Side-chain requirements of a minibinder against pyridoxamine 5'-phosphate oxidase

The target was pyridoxamine 5'-phosphate oxidase from Sanguibacter, possibly a single domain of it. Its site consisted mainly of β-strands and adjoining loops, with nonpolar side chains lying among histidines and charged residues.

Target sequence: MVHSAPAHDPGRSGVSWGTFVREAPDLADQVRERFEAHSQHVLATLTIIGSPRVSGASVGWWRDELWIAAPPGSHKARDLRADARLALHSNPGDGTVGDARVGGLAVDLVGGDARDDLLAHSGLAASTDVFLVRLRTVRSTAPVVEHGPLETSRWRSGHGAHEH

Starting sequence of the 69-residue binder: MEKEIELTLEYDPALSGLENAERWADRLAEAQKRNPEIGDAVAAELDKAEEQGLFDKTFTIRVEVPERS

Computed backbone of the complex, before any changes:
Amino acid sequence: MVHSAPAHDPGRSGVSWGTFVREAPDLADQVRERFEAHSQHVLATLTIIGSPRVSGASVGWWRDELWIAAPPGSHKARDLRADARLALHSNPGDGTVGDARVGGLAVDLVGGDARDDLLAHSGLAASTDVFLVRLRTVRSTAPVVEHGPLETSRWRSGHGAHEH
Amino acid sequence: MEKEIELTLEYDPALSGLENAERWADRLAEAQKRNPEIGDAVAAELDKAEEQGLFDKTFTIRVEVPERS
């Protein structure tokens, strides 16, 4: 990216998984590995009055998108429709390989061919609520050397690394 | 045999609701590393805490997990 500001502000709107992969391919591989290692993770959302909520969540990939699945009528689905801000934290398992956290915005995938294709491709029930993630921040931990301590890597959409 | 694990979820009013929720998620994930079977018990206690209106303040939950030999 040229140092001049982009035409839109991805720092506020976040980026697709595909854009994240292009910007930070090694970090994206780590994040995907962490979320694919377990079937359920932690989702952080905001209640209608702005209080924090945490819940379990299933995630997956479809085309260049990271998605979150929610039962219809669930608290998490209602939260995300009222305030799209979210964070995901991967299930750390036994803690030896590290974990990942994603902060971003939910895009409610309502109706139409895209939703139908995602549901069919992912094996999700037709009534499932699906939200695409626009990534704003990522944190991942991993051992840099075999059996060594975990080291933290971070990424932010529209980050100031190109501003100075 | 079971043991009781105590988790304090800190609410900082200087932080946004989402920032507090992210910190809660981190705390729960750390507890899960040390107690892999804690997840369902924590979820149940958080449901109770929400019903009690505790999500805008610091509170402690107590969960029982199988003790590892």

All structures and effects described here were computed, and none was tested experimentally. Initially, the binder's first helix lay across target V42, A44, P52, V54 and H89, while its second helix reached target R53 and V54. Each trial was made from, and compared with, the best design so far, termed the parent sequence.

In trial 1, there was reason to expect that E22L made binding weaker. The first-helix glutamate had rested against target A87, and the variant could not be placed reliably. Leucine may have forfeited an attraction to the nearby target R101.

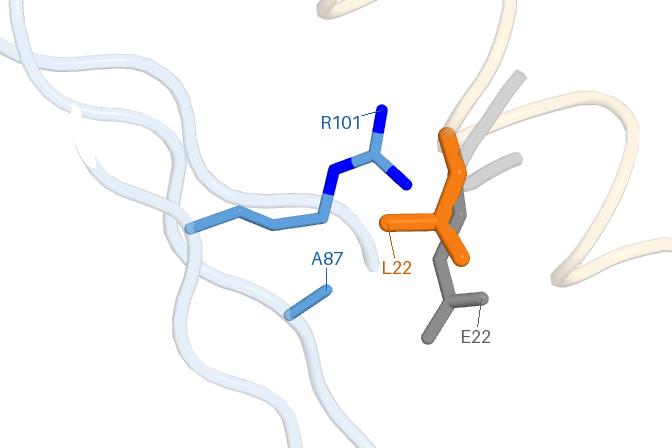
E22L beside target A87 and R101, with the old side chain in gray, the new one in orange and target residues in blue. The close-ups each come from a single predicted structure, whose polar contacts are dashed; some don't hold up in repeat predictions, and the text doesn't count them.

With A21Q/D56R in trial 2, the binder's predicted hold loosened. Binder A21, in the first helix, had sat against target A44 and P52, whereas the binder's loop residue D56 only grazed target S51. No dependable complex emerged. A polar amide may have suited that nonpolar spot poorly, but the two mutations were not separated.

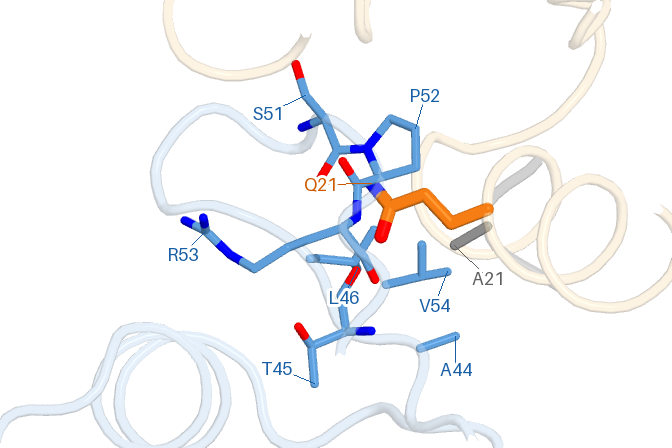
A21Q overlaid on the parent complex, near target A44, P52 and V54.

Trial 3 modeled L18A/A21E, which appeared to impair binding. Binder L18, early in the first helix, had touched target L46, R85 and L86, and the variant's placement was uncertain. Either trimming this leucine or bringing a charge beside target A44 and P52 could have been responsible.

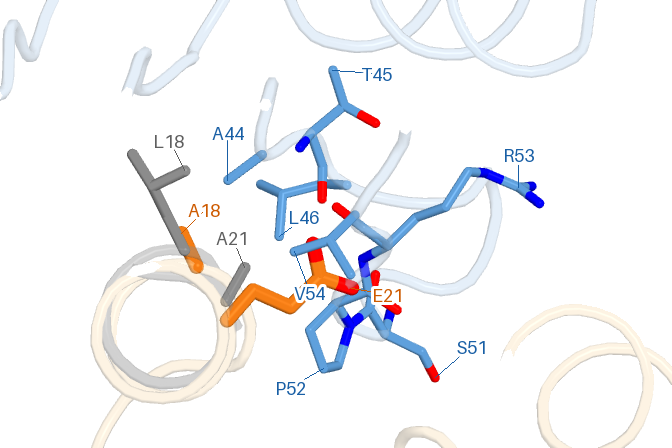
L18A/A21E overlaid on the parent complex, with target A44, L46 and P52.

As a result of W24M/K33T in trial 4, predicted affinity was lost. In the first helix, W24 had covered target P52 and V54, and K33 had reached target P92 and G95. The smaller replacements plausibly covered less surface, although there was no trustworthy structure to confirm this.

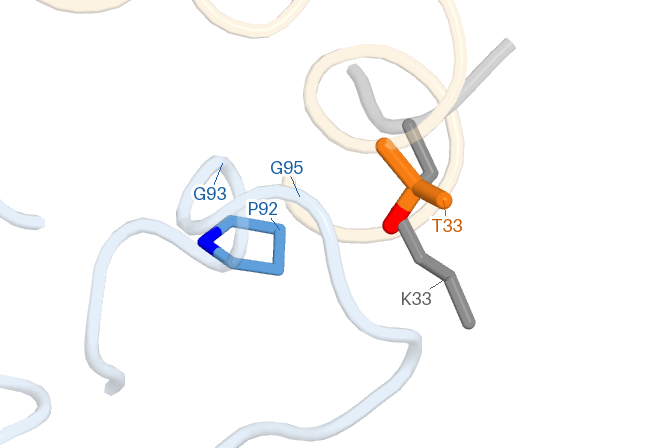
K33T beside target P92, G93 and G95.

According to the prediction in trial 5, the G17L variant bound worse than the parent sequence. This first-helix glycine had just brushed target L46, G50 and P52. The variant found no convincing position, perhaps because leucine crowded that close approach.

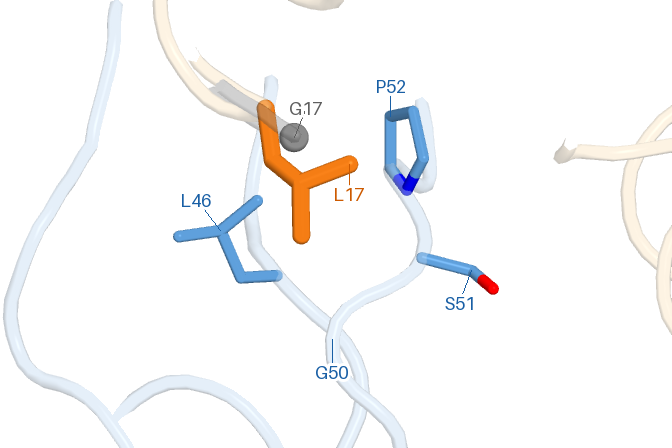
G17L beside target L46, G50, S51 and P52.

In trial 6, A21D alone was expected to weaken binding. Alanine's contacts with target A44 and P52 gave way to an ill-defined complex. The likely cost was stripping water from a carboxylate against a nonpolar surface.

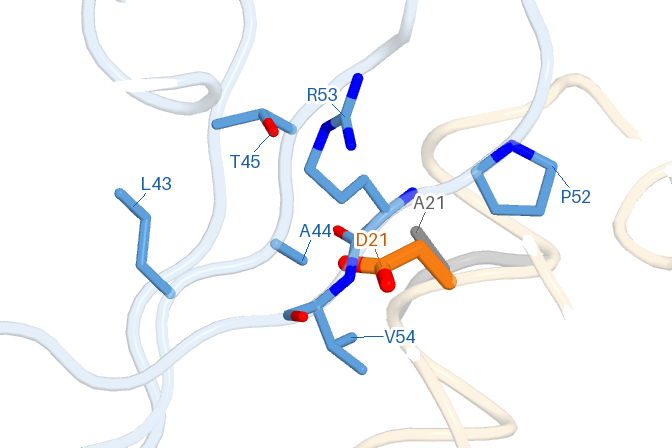
A21D overlaid on the parent complex, near target A44, P52 and V54.

With A25M in trial 7, the modeled hold tightened greatly. Alanine, midway along the first helix, had touched only target V42. Methionine kept that contact and extended to target A44, A87, L88, H89 and R101, suggesting that its flexible, nonpolar chain filled vacant space over the strands. Binder E22 also gained a backbone hydrogen bond to target R101, while binder A21 left target P52. This variant became the parent sequence.

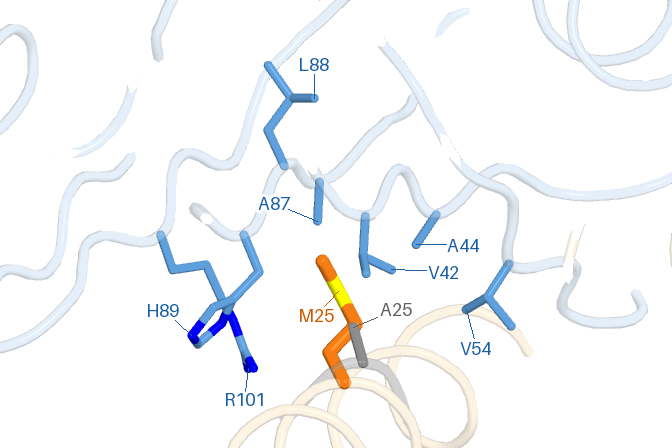
A25M among target V42, A44, A87, L88, H89 and R101.

The pair modeled in trial 8 was L18M/A29I, and it appeared to enhance binding. In the parent sequence, binder L18 touched only target L46, and methionine added R85 and L86. Isoleucine at binder position 29 kept alanine's contact with target H89 and added P92. Elsewhere, binder E50 gained a backbone hydrogen bond to target H75, and binder D26 lost its salt bridge to target R139. Broader packing at either mutated position could explain the result, and both mutations were carried forward.

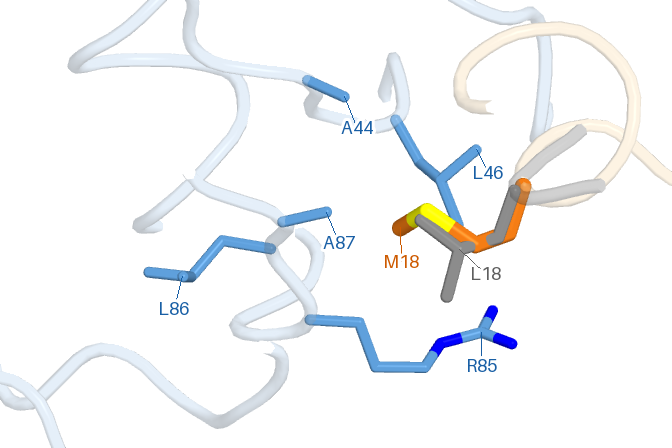
L18M beside target L46, R85 and L86.

As a result of Y11R in trial 9, computed affinity fell. The tyrosine, in a binder loop, had leaned on target P52. Arginine preserved that contact and added a hydrogen bond to target S51, so the contacts did not explain the loss. An aromatic ring may simply have matched proline better.

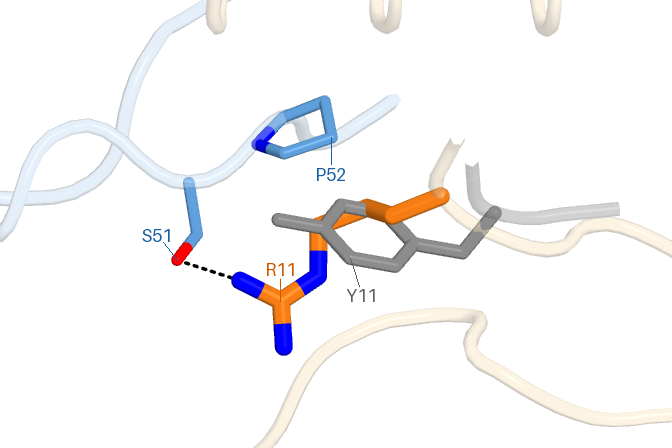
Y11R beside target S51 and P52.

In trial 10, A21D was tried in the newer parent sequence and was predicted to bind far worse. Alanine had rested on target P52, and aspartate again left no reliable arrangement. The added packing nearby apparently could not offset a charge here.

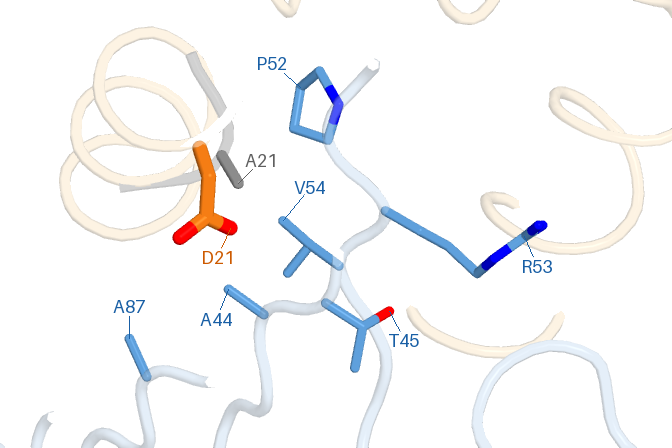
A21D among target A44, P52, V54 and A87.

There was reason to expect that Q32F/L46A, in trial 11, made binding weaker. Binder Q32 had touched target P92, and phenylalanine added V42 and N91. In the second helix, however, binder L46 had met target S55, whereas alanine scarcely reached target V54. A salt bridge from binder K33 to target D99 also disappeared. These losses may have outweighed anything the ring offered.

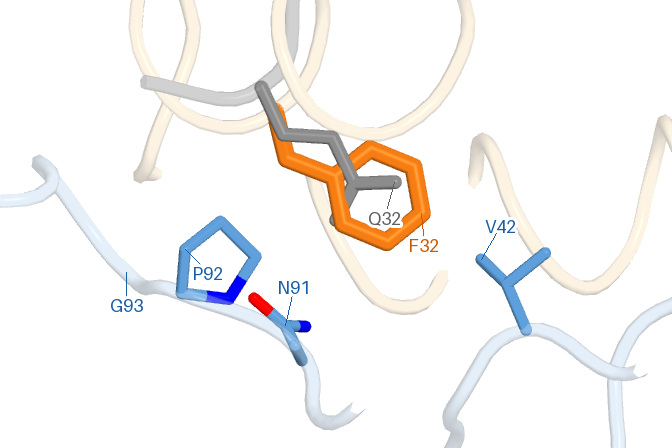
Q32F beside target V42, N91 and P92.

With the reversion M25A in trial 12, the predicted hold loosened sharply. Methionine had spanned target V42 to A44, A87 to H89, and R101, while alanine only skimmed V42 and V54. Mirroring trial 7, this supported a role for M25 as an anchor.

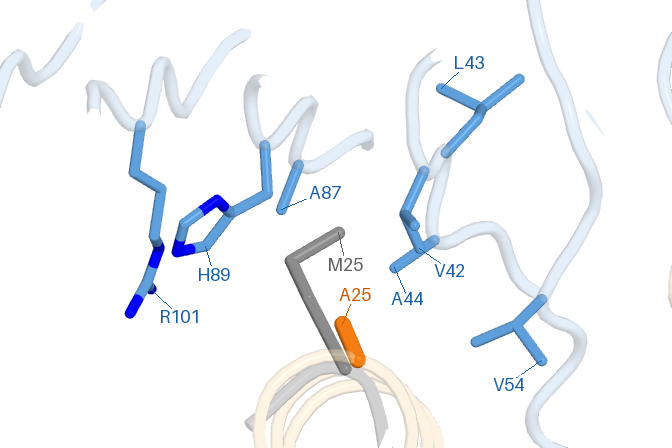
M25A among target V42, A44, A87, H89 and R101.

Trial 13 modeled I29Y/G53D, which appeared to impair binding. Tyrosine retained isoleucine's contacts with target H89 and P92 and reached D99. Binder G53, in a loop, had lightly touched target R53, and aspartate found no lasting partner. Binder E50 gained a salt bridge to target R53, but those from binder E22 to target R101 and from binder K33 to target D99 were lost, possibly disturbed by the bulky ring.

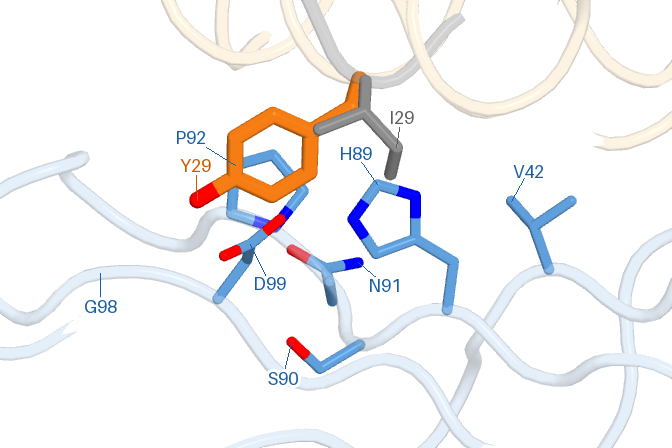
I29Y beside target H89, P92 and D99.

As a result of M18A/A43Y in trial 14, predicted affinity was gained. Binder A43, in the second helix, had touched only target Q40, whereas tyrosine spread over Q40, H41, V42, S55 and G56. Alanine at binder position 18 kept target L46 but gave up R85 and L86, and binder E50 exchanged hydrogen bonding with target H75 for a salt bridge to R53. The broad ring was the likelier source of the gain, although it was not tested alone. Both mutations entered the parent sequence.

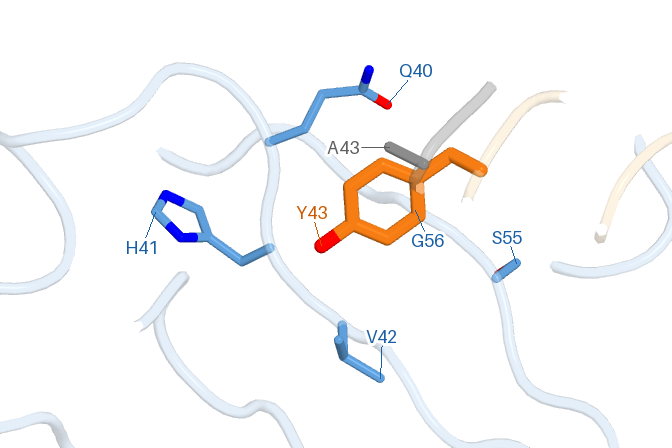
A43Y among target Q40, H41, V42, S55 and G56.

According to the prediction in trial 15, the D26E/L28Q variant bound worse than the parent sequence. Glutamate kept aspartate's salt bridge to target R101 and added another to R139. Binder L28 had lain against target V54, while glutamine met V42 instead. Placing an amide by these valines may have cost more than the extra ion pair returned.

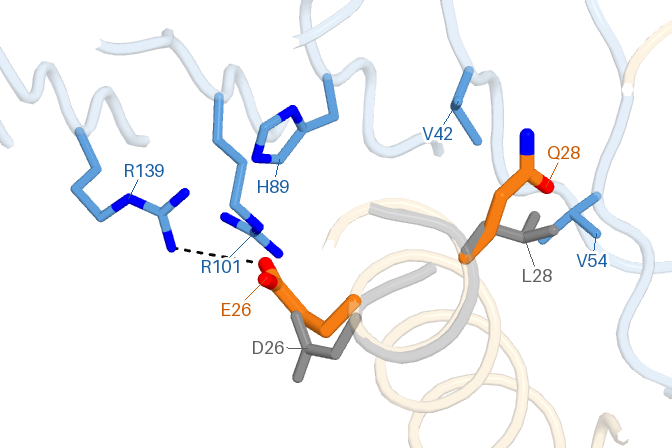
D26E/L28Q with target V42, V54, R101 and R139.

In trial 16, D26Q/Y43S was expected to weaken binding. Neutral glutamine lost the salt bridge to target R101. Serine still touched target S55 and hydrogen-bonded to the backbone of G56, but lacked tyrosine's reach to Q40, H41 and V42. Either the missing charge or the missing ring could have accounted for the decline.

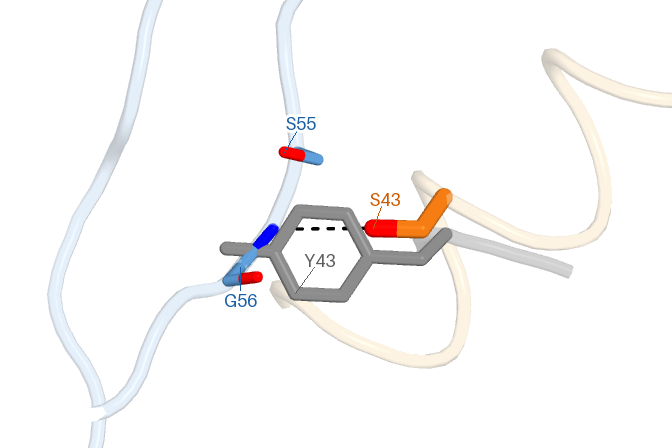
Y43S beside target S55 and G56, with the parent binder overlaid on the variant complex.

With A21W/F55W in trial 17, the computed hold was essentially unchanged, and the parent sequence was retained. Tryptophan at binder position 21 traded target P52 for A44 to L46 and R85 to A87. At binder loop position 55, tryptophan kept phenylalanine's contact with target R53 and added P52. The contacts did not explain why wider packing brought no benefit, but the result suggested that polarity, more than size, had been the difficulty at position 21.

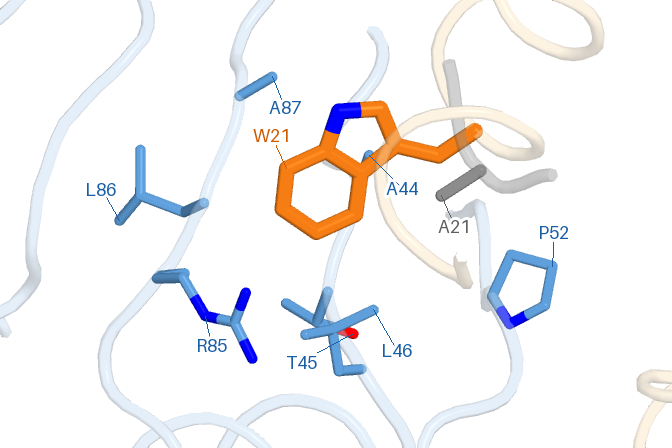
A21W among target A44, L46, P52, R85 and A87.

The best design overall came from trial 14. It differed from the start by L18A/A25M/A29I/A43Y and was predicted to bind far better.

Final sequence: MEKEIELTLEYDPALSGAENAERWMDRLIEAQKRNPEIGDAVYAELDKAEEQGLFDKTFTIRVEVPERS

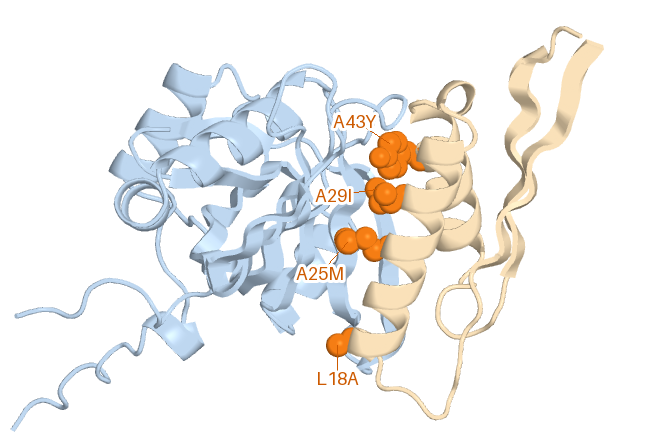
The final complex, with the target in pale blue, the binder in pale orange and side chains that differ from the start as orange spheres.

Against this target, the predictions most clearly favored a long nonpolar side chain, methionine, at binder position 25, lying over target V42, A44, A87 and H89. On the weaker evidence of paired mutations, they favored tyrosine at binder position 43 against target Q40 to V42, isoleucine at 29 against target H89 and P92, and retention of binder W24, L28 and L46 around target V54. They also favored keeping binder Y11 on target P52, the acidic E22 and D26 near target R101, and K33 near target D99, although only Y11 and E22 were varied alone. Binder position 18 appeared not to need a large side chain. The changes to avoid were leucine in place of binder G17, shortening of M25, and aspartate, or probably glutamate or glutamine, at binder position 21.